Shaping a minibinder for a DNA repair methyltransferase

The target is the constitutive methylated-DNA--protein-cysteine methyltransferase from Eubacteriales, and the binder is a 73-residue miniprotein. All structures and outcomes here are computed predictions, and none comes from an experiment.

Target sequence: MSGYDLVTDSPTKRIYEAVKRIPKGHVATYGKIAEMAGDHRMARAVGNALHKNPDPEHIPCFRVVNAKGELAGAFAFGGEDVQAELLRADGVEVINGRVDLEKYGICVCGNLGKNSGRY

Starting binder: SMVDSLLKILESGDKSFSERIKIFIKAVKSKDVTEAERIVFQLSIEIREKYPDDPGAQLVILLMKKTLEALKQ

Predicted starting complex, target first:
């Protein structure tokens, strides 16, 4: 039937696979990751999954920002300064805790040449 | 900078790692790759043991590893 991995039916696994698809130098919003994971209404679930990220070297949770491009302030150890520095190491500009989504937002799946919808 | 971010963690973070992070920063500034690598390995183990469920702790470990990679280039 489907060609996808039989163990990928977990929403959490789909979220992590979506985050892995964010290339270096780009960011995605929580809503965009939820949409890529199959249900755009799951943005809170994306946030929860990223807090429990089992493999931060290969699941780049620091590339996920909110709909305004703002960084998370809720990381108890290190805060938004750590996320900002990780993004800057990717070549992403961070100004006043915010990333320009027009410049750095991912373009999902062949939209007609650009991000014309939600990030 | 990555070093500046680590210094801020020393000021406001868990003091039990302060000396080891200071030694890491010193090794980075002196370009001592071998010492920096040793410290990142030890700190990663210790931080993960103390904060197994803290997403910020995982990002601090990642930041130290990226600092080490930049030093090796």
């Amino acid at each position: 039937m489907s060609g996808y991995d039989l163990v990928t039916d977990s929403p959490t696994k789909r979220i992590y696979e979506a985050v892995k698809r964010i290339p270096k130098g780009h960011v995605a919003t929580y809503g965009k990751i939820a949409e890529m994971a199959g249900d755009h209404r799951m943005a809170r679930a994306v946030g929860n999954a990223l807090h429990k990220n089992p493999d931060p070297e290969h699941i780049p949770c620091f590339r996920v920002v909110n709909a305004k491009g703002e960084l998370a302030g809720a990381f108890a150890f290190g805060g938004e300064d750590v996320q900002a520095e990780l993004l800057r190491a990717d070549g992403v500009e961070v100004i006043n805790g915010r990333v320009d989504l027009e410049k750095y937002g991912i373009c999902v799946c062949g939209n007609l040449g650009k991000n014309s919808g939600r990030y | 900078s990555m070093v500046d971010s680590l210094l801020k963690i020393l000021e406001s973070g868990d003091k039990s790692f302060s000396e080891r992070i200071k030694i890491f920063i010193k090794a980075v500034k002196s370009k001592d790759v071998t010492e920096a690598e040793r410290i990142v390995f030890q700190l990663s183990i210790e931080i993960r043991e103390k904060y197994p469920d803290d997403p910020g702790a995982q990002l601090v470990i990642l930041l130290m590893k990226k600092t080490l990679e930049a030093l090796k280039q």

The target's site combines helical residues (L50, H51, C61 to R63, D81, V82, E85, L86 and R88 to D90) with loop residues (N53, P54, P56, E57, F75, F77 and G78). The starting binder has no reliably predicted placement on the target. Every mutation is made in the binder, and each round builds on the running best.

Round 1 makes S5→R in helix 1 and P55→I in helix 4. The resulting interface is plausibly far more stable. The binder now settles into place, with R5 forming a salt bridge to target E85 and I55 nestling against target H51, N53, C61 and F75. Isoleucine offers a branched nonpolar surface and restores the backbone NH that proline lacks. Either mutation could drive the gain, and both are carried forward.

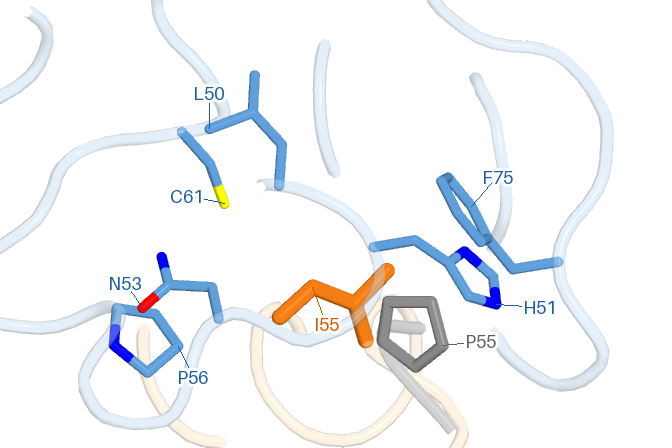
P55→I near target H51, N53, C61 and F75, with the old side chain gray, the new one orange and target residues blue. Each close-up shows one of several predicted models, with close polar atoms joined by dashes; the text follows the consensus of the predictions, so the two can differ.

Round 2 tries I9→V in helix 1 and K66→S in helix 4. With these, the target is predicted to be held far more weakly. Binder I9 reaches target D81, V82 and E85, whereas valine reaches only V82. Binder K66 lies against target L86, which serine only grazes. Both shorter side chains probably give up useful packing, and the pair is dropped.

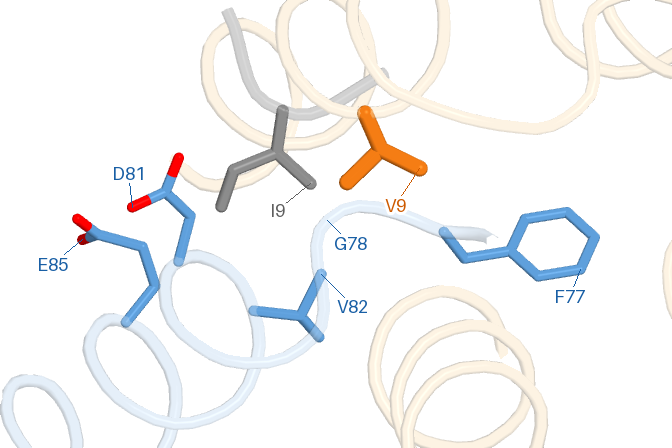
I9→V near target D81, V82 and E85.

Round 3 pairs D14→N in a loop with Q58→N in helix 4. The interface is likely far worse than that of the running best. Binder D14 had rested on target F77 and binder Q58 on target P56, but the variant has no dependable placement. The lost charge or the shortened reach could be responsible, and neither mutation is kept.

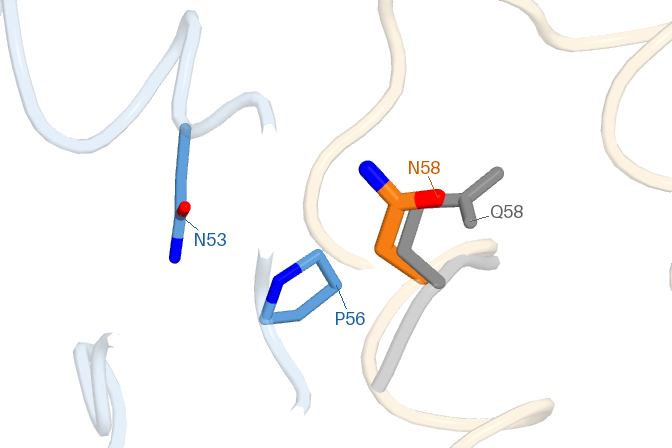
Q58→N near target N53 and P56.

Round 4 makes I55→A and K65→M, both in helix 4. The interface is plausibly much less stable, and again the binder's placement becomes uncertain. Alanine lacks the bulk that I55 sets against target H51, N53, C61 and F75, while methionine cannot replace K65's salt bridge to target E57. The two effects cannot be separated, and both mutations are discarded.

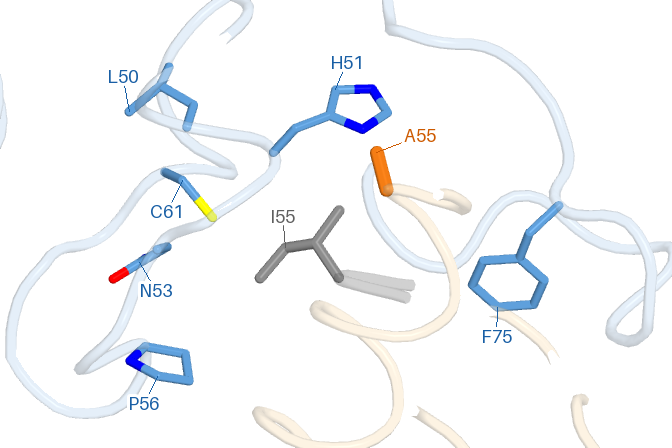
I55→A near target H51, N53, C61 and F75.

Round 5 tries G13→A in helix 1. With it, the target is expected to be held more tightly. Glycine only brushes target F77, whereas alanine's methyl group sits against the ring. Binder L59 also gains target F75, although binder F17, Y51 and L63 lose contacts with target F77, A76 and V82, respectively. Closer packing and alanine's stronger helix preference may both help, and A13 is retained.

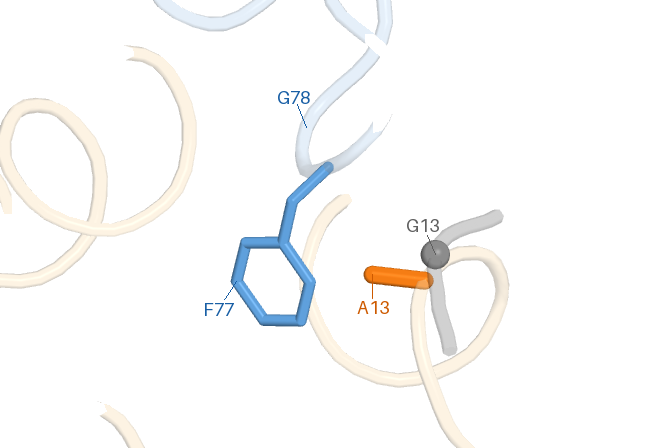
G13→A near target F77 and G78.

Round 6 combines S12→K in helix 1 with Q58→K in helix 4. The interface is likely better than that of the running best. Binder S12 makes no lasting contact, while K12 just reaches target D81. Binder K58 keeps glutamine's contact with target P56 and adds P54. Lysine's long hydrocarbon stem may suit these proline rings, though the credit cannot be divided. Both lysines are carried forward.

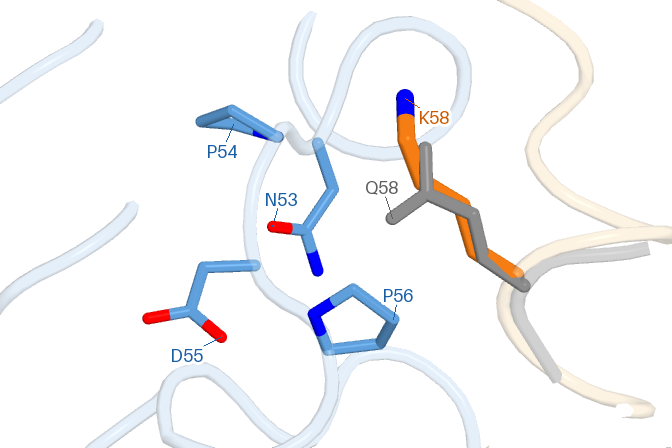
Q58→K near target N53, P54, D55 and P56.

Round 7 makes M2→K in helix 1 and I55→L in helix 4. The interface is plausibly less stable. Binder K2 loses methionine's faint contacts with target E85 and A89. Leucine keeps target H51, C61 and F75 but misses N53 and P56, which I55 touches in the running best. This suggests that branching matters at equal size, although K2 may contribute. Binder K12 gains a salt bridge to target D81 and binder D14 meets target F77, yet the pair is dropped.

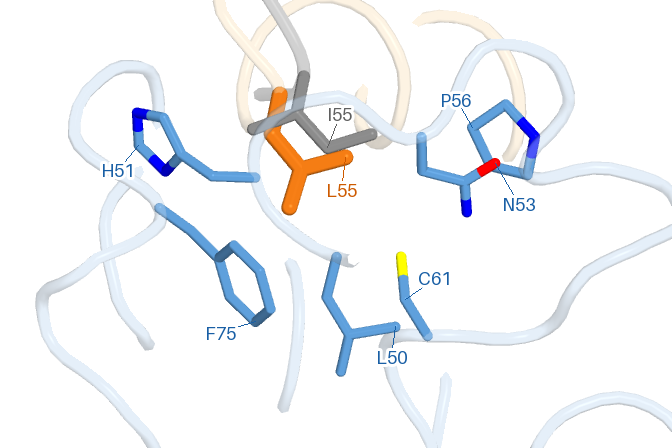
I55→L near target H51, N53, P56, C61 and F75.

Round 8 tries A57→I in helix 4. Should it be adopted, the predicted hold on the target is weaker. Alanine touches target F77, but isoleucine has no consistent contact, and binder L10 and Y51 lose F77 as well. The larger side chain probably disturbs a close fit around the ring, so A57 stays.

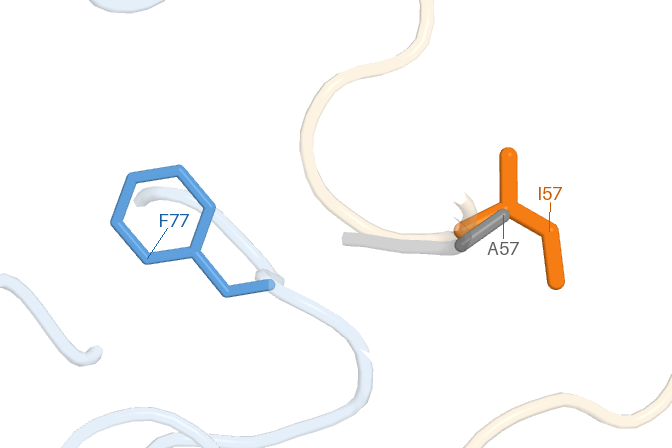
A57→I near target F77.

Round 9 makes E49→K in helix 3. The interface is likely about as good as that of the running best. Neither side chain engages the target, which may explain why reversing the charge matters so little. The mutation is not kept.

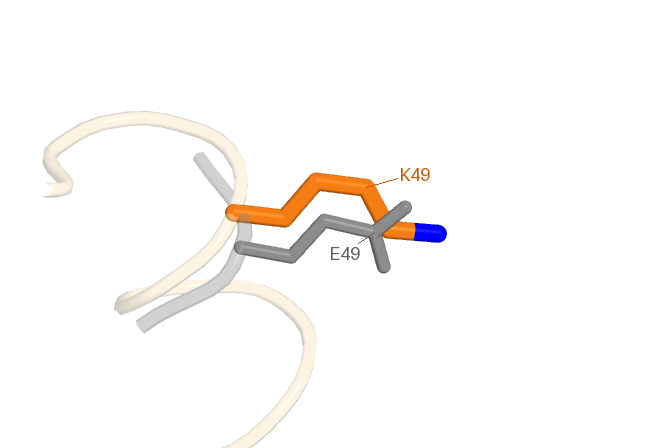
E49→K, with no target residue close enough to draw.

Round 10 pairs R5→E in helix 1 with L59→Q in helix 4. The interface is plausibly less stable. Binder R5 bridges to target E85, albeit near the positive R88, while E5 brings a negative charge against E85. Binder L59 contacts target P56, F62, F75, V82 and L86, of which polar glutamine keeps only the last two. Both mutations look chemically mismatched, and binder K12's added salt bridge to target D81 does not appear to compensate. Both are dropped.

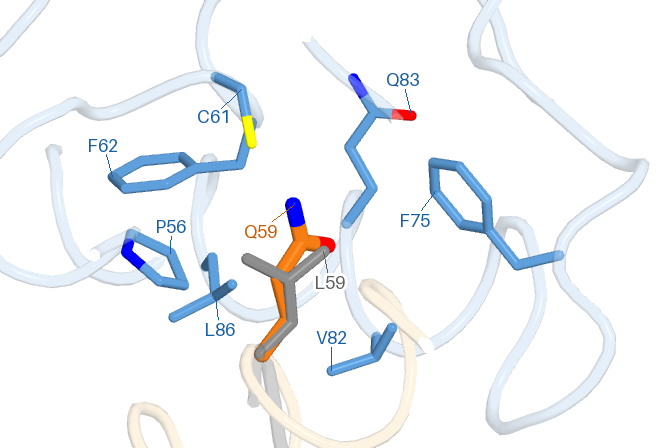
L59→Q near target P56, F62, F75, V82 and L86.

Round 11 tries M2→A and V3→A in helix 1. The target is predicted to be held about equally tightly. Binder M2 skims target E85 and A89, A2 skims only E85, and position 3 stays clear of the target. These side chains seem to contribute little, and the running best stands.

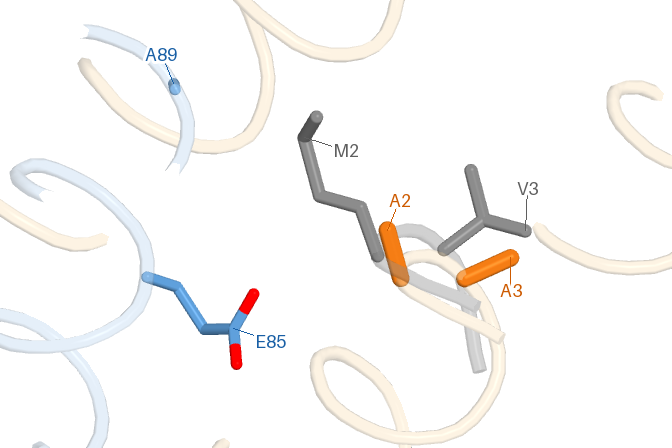
M2→A and V3→A, with target E85 and A89.

Round 12 combines E49→K in helix 3 with E69→R in helix 4. The interface is likely on a par with the running best. Binder position 49 again makes no contact. Binder R69 replaces a like-charge approach to target E57 with a salt bridge, but this brings no evident benefit, and neither mutation is kept.

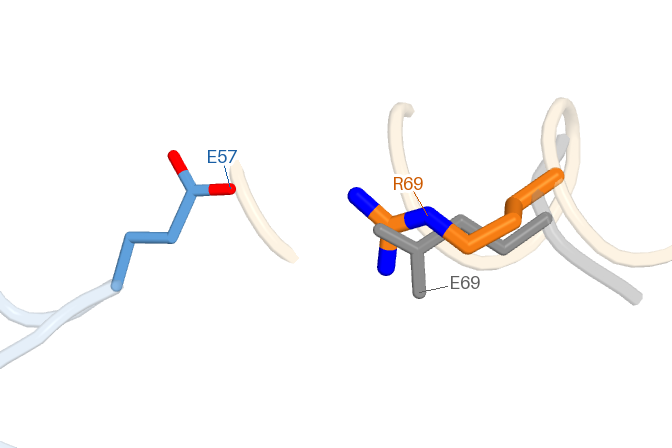
E69→R near target E57.

Round 13 makes A13→G in helix 1 and L59→S in helix 4. The interface is plausibly far less stable. Glycine loses target F77, undoing round 5, and serine keeps only faint contact with target V82 and L86 from leucine's broad patch. Binder I9, L10 and L62 also lose target D81, F77 and P56, respectively. Removing nonpolar bulk from both helices probably loosens the whole fit, and the pair is discarded.

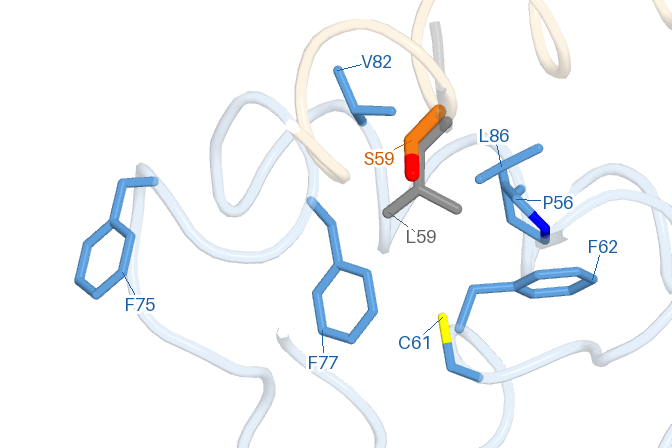
L59→S near target P56, F62, F75, V82 and L86.

Round 14 tries Q42→E in helix 3. The expected hold on the target is about the same. Neither residue makes lasting contact, so the added charge presumably has little to act on. Q42 stays.

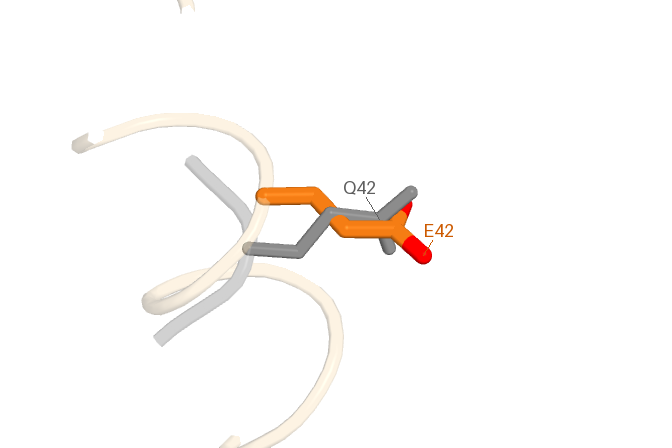
Q42→E, with no target residue close enough to draw.

Round 15 pairs M2→A in helix 1 with E69→R in helix 4. The interface is likely comparable to that of the running best. Binder A2 gives up a marginal contact with target A89, and R69 again bridges to target E57. Both mutations seem tolerated, but neither is carried forward.

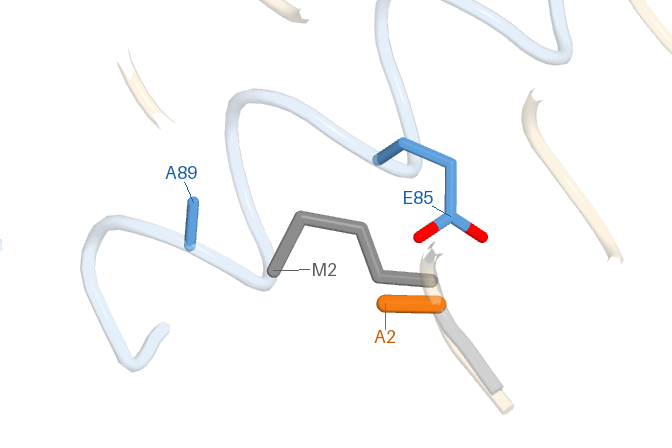
M2→A near target E85 and A89.

Round 16 makes E69→R alone. The interface is plausibly about as stable as before. Binder R69 trades repulsion for a salt bridge with target E57, and binder K12 gains one with target D81. The contacts do not explain the lack of gain, though exposed ion pairs often yield little in water. E69 stays.

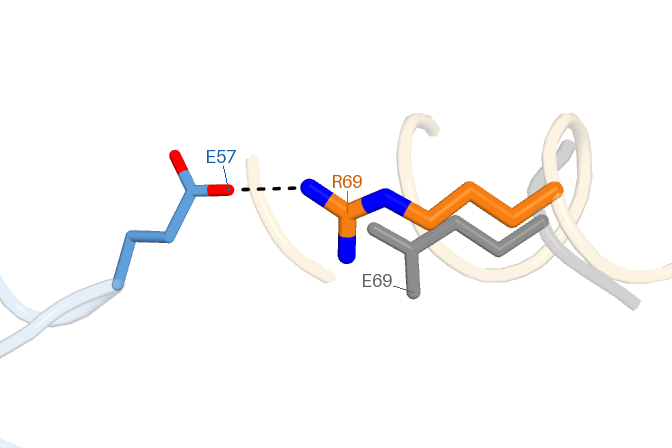
E69→R near target E57.

The overall best is the design from round 6, carrying S5→R, S12→K, G13→A, P55→I and Q58→K. Its interface is confidently modelled and is predicted to be far better than that of the start.

Final binder: SMVDRLLKILEKADKSFSERIKIFIKAVKSKDVTEAERIVFQLSIEIREKYPDDIGAKLVILLMKKTLEALKQ

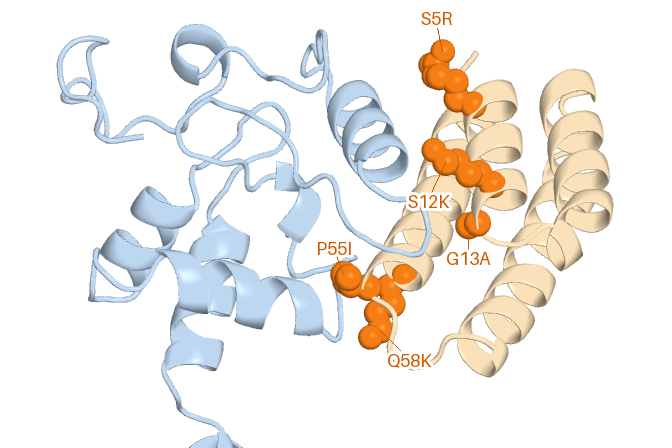
The final complex, with the target pale blue, the binder pale orange and side chains that differ from the start as orange spheres.

The predictions favor a closely fitted nonpolar interface built from binder helices 1 and 4. Binder I55 covers target H51, N53, P56, C61 and F75, while binder L59, supported by V60, L62 and L63, covers the patch around target F62, V82 and L86. Binder I9 adds packing at target D81 and V82. Target F77, also met by binder L10, Y51 and V60, favors alanine at binder positions 13 and 57, where glycine at 13 and isoleucine at 57 each fare worse.

Around this core, the favored design has long, positive side chains: R5 at target E85, K12 near D81, K58 along P54 and P56, K65 at E57 and K66 against L86. None of these is tested alone. The predictions argue against shrinking or adding polarity to the core, swapping I55 for leucine, or facing target E85 with an acid, though these warnings come from paired mutations. The changes tried at binder positions 3, 42, 49 and 69, like alanine at position 2, make little predicted difference, even when they add a salt bridge.